# An antibody Fv against a DUF4911 domain-containing protein

The target was a DUF4911 domain-containing protein from Syntrophomonadaceae.

Target sequence: MINITGEIYVKINPQNIDILTKFIEAYDNLGIVSTVDRSCGLVVIRGTVDTYPELMDILKNLPFEVEFQ

Starting Fv, numbered sequentially along each chain: VH: QVQLQQSGAELVKPGASVKLSCKASGYTSTSYIFHWVKQRPGQGLEWIGEILLFNGNTNYNQIFEGKATLTVDKSSTTAYLQLSSLTSEDSAVYYCARSFSNSNRMGYWGQGTSVTVSS VL: DIVMTQSPSSLTVTAGEKVTMTCKSSQSLLSKYTGLNLLTWYQQIPGQPPKLLIYWASTRASGVPDRFTGSGSGTDFTLTISSVQAEDLAVYYCQNTLDTTPTFGVGTKLELK

A model of the two together, with the target as the first chain:
Amino acid sequence: MINITGEIYVKINPQNIDILTKFIEAYDNLGIVSTVDRSCGLVVIRGTVDTYPELMDILKNLPFEVEFQ
Amino acid sequence: QVQLQQSGAELVKPGASVKLSCKASGYTSTSYIFHWVKQRPGQGLEWIGEILLFNGNTNYNQIFEGKATLTVDKSSTTAYLQLSSLTSEDSAVYYCARSFSNSNRMGYWGQGTSVTVSS
Amino acid sequence: DIVMTQSPSSLTVTAGEKVTMTCKSSQSLLSKYTGLNLLTWYQQIPGQPPKLLIYWASTRASGVPDRFTGSGSGTDFTLTISSVQAEDLAVYYCQNTLDTTPTFGVGTKLELK
């Protein structure tokens, strides 16, 4: 779920959580990945209003499946 | 697979508005991204814009700002394209397409809706 | 906006021939975040909606025959059909899928002699 605080919730295969974190956090100031529930692959990406378009472009183009929540 | 069902052909007068629909059926994920694409007769494809089902956020091709309005209805998984102030340049086939949840590419397409603007 | 230039505008071929068509972008489509080339190819058979053919420059979509090969990187991309069949007669479009405005090329029309 997207909310006004810039949070993006996604569900991924748990084995890809560390890879996702590397993609998002490789560049300063895009956002921070926090694991909500590792067993089911639920994570939140915390960005800003300004970084949201770039975060969505990344999330839509990852080499593994991502389900927006 | 046939999963996007578009509304029927429209014959409309110049200056009017029209609202086209595109209903997704099957799996009801909130990760759908709907796209709309214009194709005039004998011409190429023009991307109109996209709308995210889960929050209704839109992104428009600048040339369609003021012409096109995208909306969604989550409960029926239906996307809408409204075209305003119609001219003959708006006569085209309008496609809806859906991207996969983790991609910006259009994997599923509707069959298109023909809009004819005539006096 | 990223401009997509396709060439040639049309090709006339004999069945069984190898065909190559190109797509050039005004800016690199290499994602600095994923290392993927975000270039997508579509096939449009006359009277039908477009069909996803190739994504990430070189990955075939499900059900696409292996005679279709996408290649290239950065700004220069190629679609090759190793042995053209009658059902391959279509217009082929490339699309920038890096930018927030995913623009299409004007298409390359493949015709039979």

All structures and binding outcomes here came from computational prediction, and none was measured experimentally.

## CDR-L1, CDR-L2 and CDR-L3

As far as predicted binding went, VL L36I with VL P102Y was highly beneficial. The starting Fv had no reliable placement on the target. In the mutant, VL I36 rested against target P63 and VL Y102 hydrogen-bonded to target K60. Either replacement could have settled the complex, and the pair became the parent.

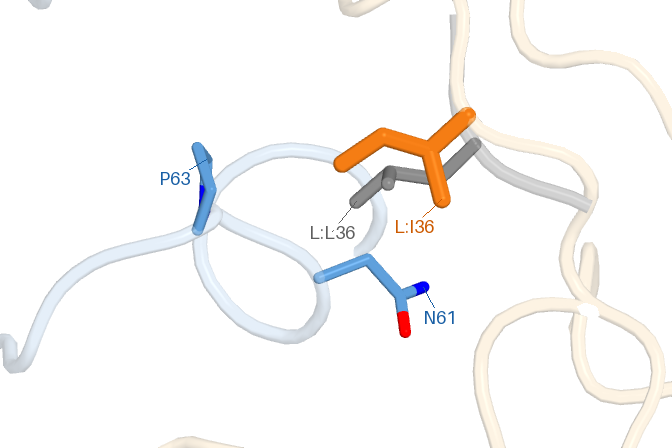
VL L36I beside target N61 and P63, with the old side chain in gray, the new one in orange and target residues in blue. Dashes in these pictures mark polar contacts in a single prediction; the text counts only contacts that most of the models share.

For VL W56L with VL D99L, the call was that predicted binding went up. Leucine kept the tryptophan's contact with target P63. VL D99 had only grazed target D57, whereas VL L99 packed against it and hydrogen-bonded to it through the backbone. VL T97 also gained a hydrogen bond to target N61. Removing a carboxylate beside another plausibly relieved repulsion. Both replacements were kept.

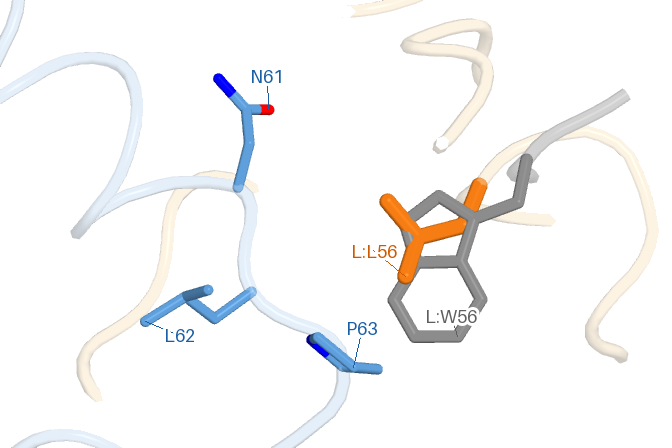
VL W56L beside target N61, L62 and P63.

## Target M56 to F68

Versus the parent, the mutant with VH F54S and VL T34N was predicted to be a much weaker binder. VH F54 had packed against target M56 and F68; serine instead touched Q69 and hydrogen-bonded to the F68 backbone. VL N34 stayed on target F23 and added a bond to the N61 backbone. VH N55 lost its bond to target Y52, and VL L56 left target P63. The new polar contacts apparently could not make up for the lost packing.

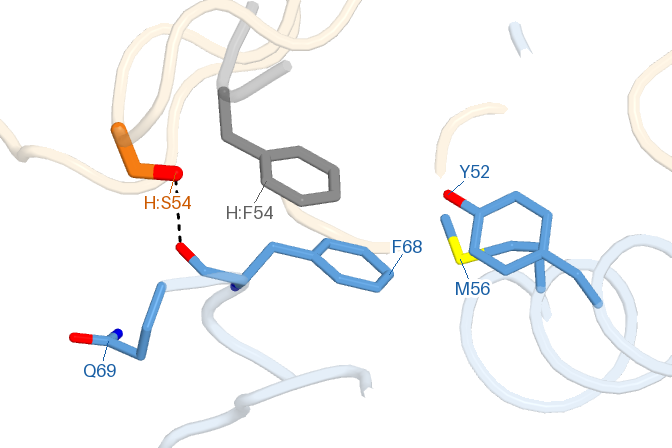
VH F54S among target Y52, M56, F68 and Q69.

Under VH T30F and VL T97E, the modelled interaction was strongly disfavoured. VH position 30 skimmed target F68 with either side chain. VL T97 had bonded to target N61 through side chain and backbone, while glutamate offered a backbone bond to K60 instead. The Fv shifted, breaking the salt bridge from VH E50 to target K60 and moving VH F54 from target F68 to Y9 and Q69. The longer, charged glutamate may have fitted poorly.

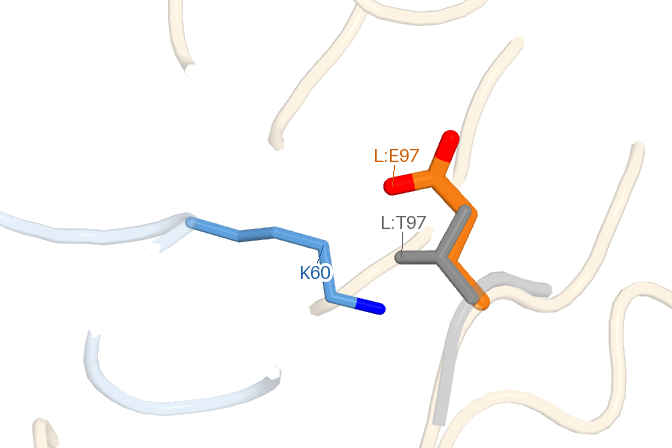
VL T97E near target K60, with the old binder overlaid on the new pose.

Judged against the parent, the VH L52Q mutant had a looser predicted hold. Leucine had brushed target M56, glutamine brushed M56 and Y52, and VH R105 gained a hydrogen bond to the target L62 backbone. These contacts did not explain the decline.

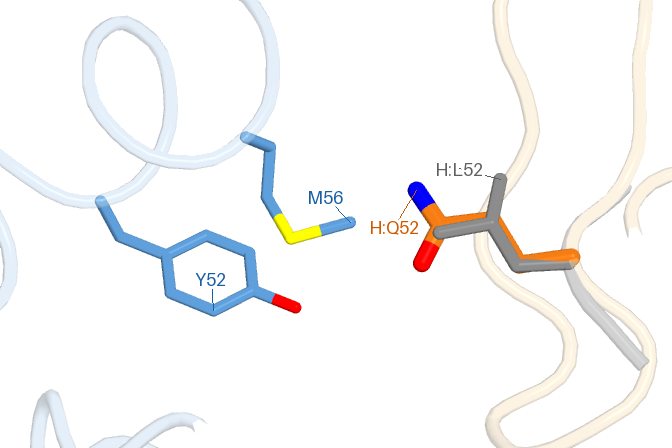
VH L52Q near target Y52 and M56.

Together, VH S31Y, VH F54W and VL L99R rendered the Fv far less potent in the prediction. VH Y31 lay on target F68 and Q69 rather than E67, and VH W54 kept target F68 but lost M56. VL R99 hardly reached target D57 despite its complementary charge. The bonds from VL T97 to target N61 and VH N55 to target Y52 also suffered. Extra bulk may have disturbed the fit.

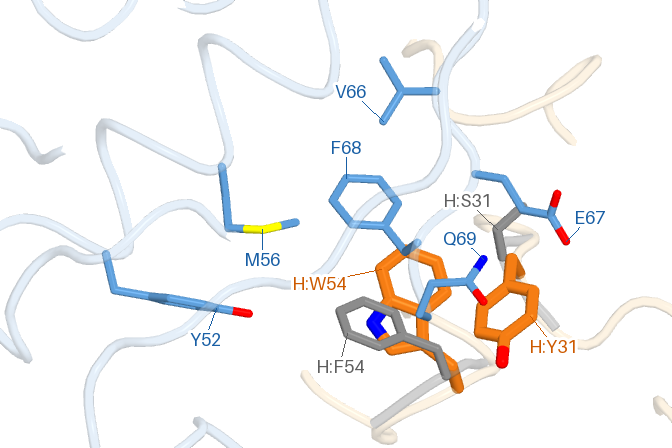
VH S31Y and VH F54W beside target Y52, M56 and V66 to Q69.

## Around target F23, K60 and P63

For predicted binding, VH S31E with VL Y33V was detrimental. Glutamate added contact with target F68 but placed a negative charge against E67, a possible penalty. VL V33 kept target Y27 and I58 and reached F23, but gave up the tyrosine's packing on L30 and hydrogen bond to E54. The bonds from VL Y102 to target K60 and VH N55 to target Y52 disappeared too.

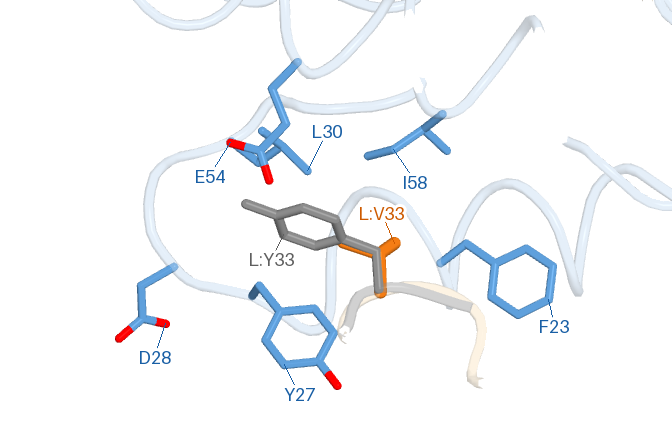
VL Y33V among target F23, Y27, L30, E54 and I58.

The call for VH F54V, VH S103I and VL L38M was that computed binding fell sharply. Valine abandoned target M56 and F68, only grazing Q69. VH I103 brushed more of the target than serine had without packing firmly, and VL M38 stayed on target N61 as leucine had. VL Y102 and VH N55 again lost their hydrogen bonds. The missing phenyl ring was a likely contributor.

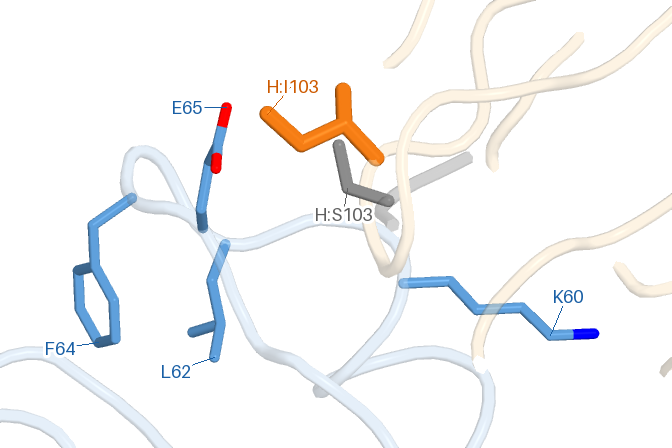
VH S103I near target K60, L62, F64 and E65.

Compared with the parent, the VL I36Y mutant was probably the stronger binder. Isoleucine had packed on target P63 alone, while tyrosine also reached F23, suggesting that a larger ring could span this hydrophobic patch. VH N102 gained packing on target F68, and VH R105 bonded to the target L62 backbone. The bond from VH N55 to target Y52 was lost, so it seemed dispensable. This mutant became the parent.

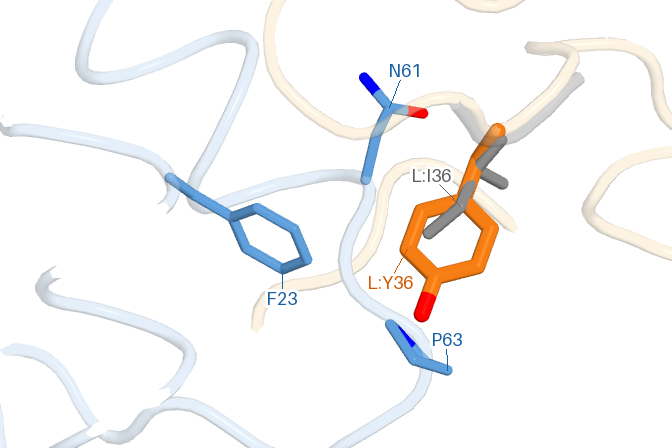
VL I36Y beside target F23, N61 and P63.

## CDR-H3 and the neighbouring light-chain loops

With VH R105D, VL L56W and VL L99P, the predicted interaction was heavily disfavoured. The original residues had contacted target L62, P63 and D57 respectively, but the mutant could not be placed reliably. Aspartate cannot donate arginine's hydrogen bond to a backbone carbonyl, and proline lacks a backbone NH; either change might have contributed.

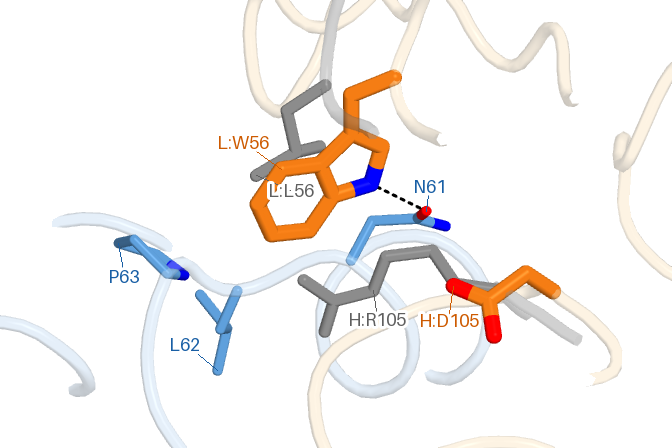
VL L56W and VH R105D near target N61, L62 and P63.

Against the parent, the mutant with VH S103N and VL S31N had a modelled hold neither firmer nor looser. Neither serine had made much contact. VL N31 bonded to target D57, and VL T34 gained packing on target I58. VH N103 bonded to the target L62 backbone while VH R105 let go of it, seemingly an exchange rather than a gain. The parent was retained.

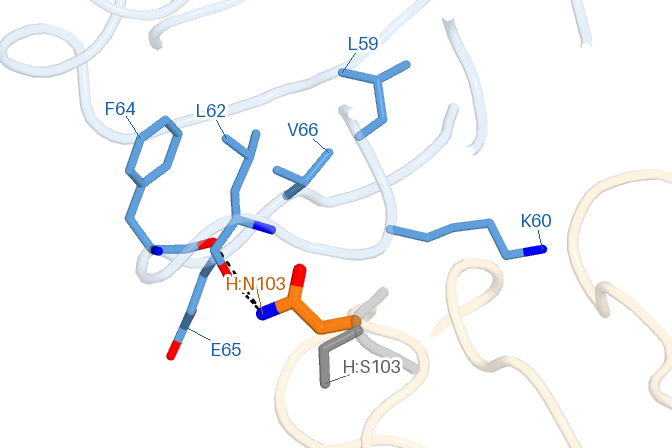
VH S103N beside target L59, K60, L62 and F64 to V66.

## The heavy-chain edge and CDR-L1

VH N57V and VL T34L left the Fv less potent at binding, by prediction. VH position 57 lost its faint contact with target Y52. VL L34 extended the threonine's packing from target F23 to I58 and N61, but VL Y36 came off F23. The leucine may have crowded its neighbour.

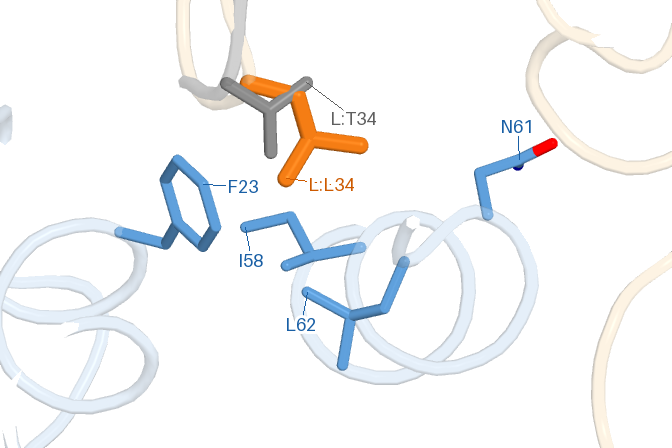
VL T34L among target F23, I58, N61 and L62.

In terms of predicted binding, the combination of VH S31I, VH F54M and VL Y102Q was very detrimental. Isoleucine traded the serine's contact with target E67 and hydrogen bond to the F68 backbone for packing on F68 and Q69. Methionine left target F68 and merely skimmed Q69. VL Q102 lost the tyrosine's contact with target K60, which was only light in this parent. Several small losses may have added up.

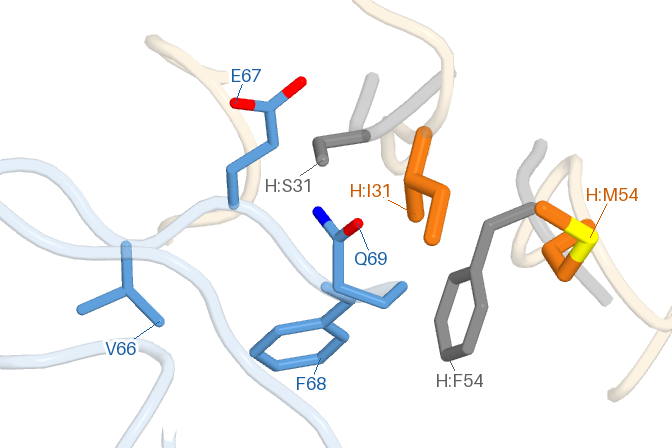
VH S31I and VH F54M beside target V66, E67, F68 and Q69.

For VL S31N, VL Y33N and VL L38Q, the call was a rise in predicted binding. VL N31 and VL Q38 both gained hydrogen bonds to target D57, and the glutamine kept the leucine's packing on target N61. VL N33 gave up target L30 and E54, held Y27 and I58, and bonded to the F23 backbone. VL T34 also reached target I58. Amides suit carboxylate and backbone partners, although S31N had brought no net gain in its earlier pairing. All three were carried forward.

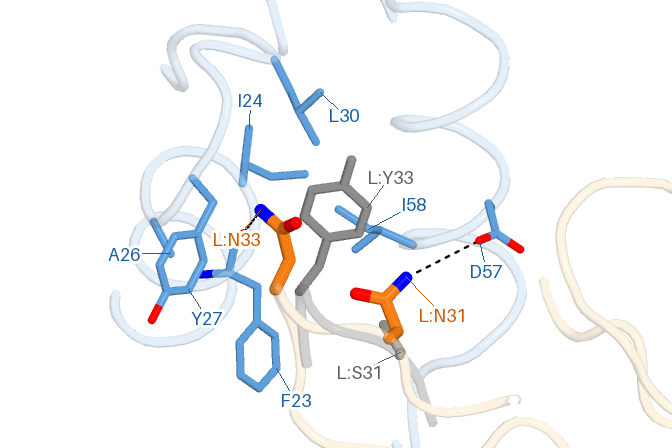
VL Y33N and VL S31N among target F23, Y27, L30, D57 and I58.

Versus that parent, the mutant with VL K32M and VL Y102L was expected to bind much more weakly. VL K32 had lain on target Y27 and formed a salt bridge with D28, while VL Y102 had hydrogen-bonded to target K60. No dependable pose remained, plausibly because neither new side chain could supply those polar interactions.

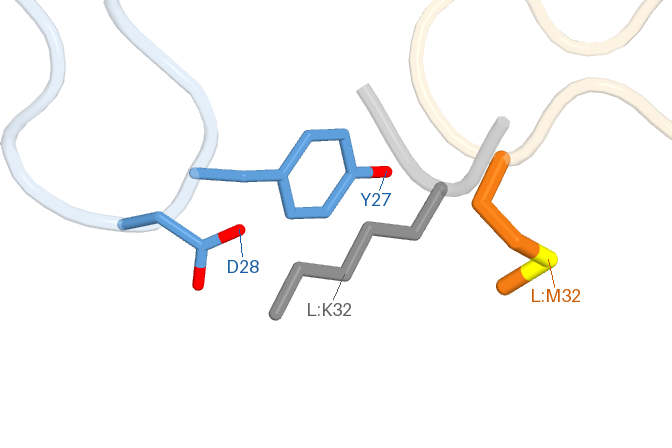
VL K32M near target Y27 and D28.

## What the target wants from a binder

The best design kept the starting VH and carried VL S31N, Y33N, L36Y, L38Q, W56L, D99L and P102Y. It had a confidently modelled interface and was predicted to bind far better than the start.

Best design: VH: QVQLQQSGAELVKPGASVKLSCKASGYTSTSYIFHWVKQRPGQGLEWIGEILLFNGNTNYNQIFEGKATLTVDKSSTTAYLQLSSLTSEDSAVYYCARSFSNSNRMGYWGQGTSVTVSS VL: DIVMTQSPSSLTVTAGEKVTMTCKSSQSLLNKNTGYNQLTWYQQIPGQPPKLLIYLASTRASGVPDRFTGSGSGTDFTLTISSVQAEDLAVYYCQNTLLTTYTFGVGTKLELK

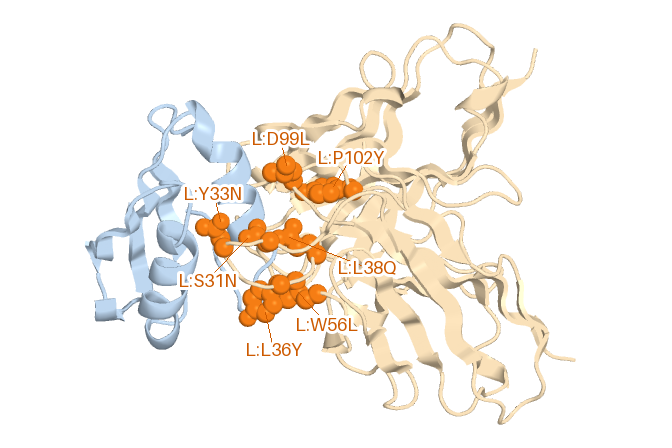
The whole final complex, with the target in pale blue, the binder in pale orange and side chains differing from the start as orange spheres.

The predictions favoured ring packing at the hydrophobic patches: VL Y36 across target F23 and P63, and VH F54 on target F68. Smaller residues flanked them, with VL T34 on target F23 and I58, VL L56 on target P63, and VH S31 bonding to the target F68 backbone.

Elsewhere they favoured matched polar partners. Target K60 took VH E50 and VL Y102, and target D28 took VL K32. Target D57 suited amides at VL 31 and 38 and an uncharged leucine at VL 99, while target N61 paired with VL T97. VL N33 and the CDR-H3 residues VH S101, N102, N104 and R105 bonded to the target's backbone.

The predictions argued against replacing VH F54, enlarging VH S31 or VL T34, putting glutamine at VH 52, placing acids at VH 31, VH 105 or VL 97, and removing the polar groups of VL K32 and Y102. Only VL I36Y and VH L52Q were tested alone, so the other preferences remained inferences from combined replacements.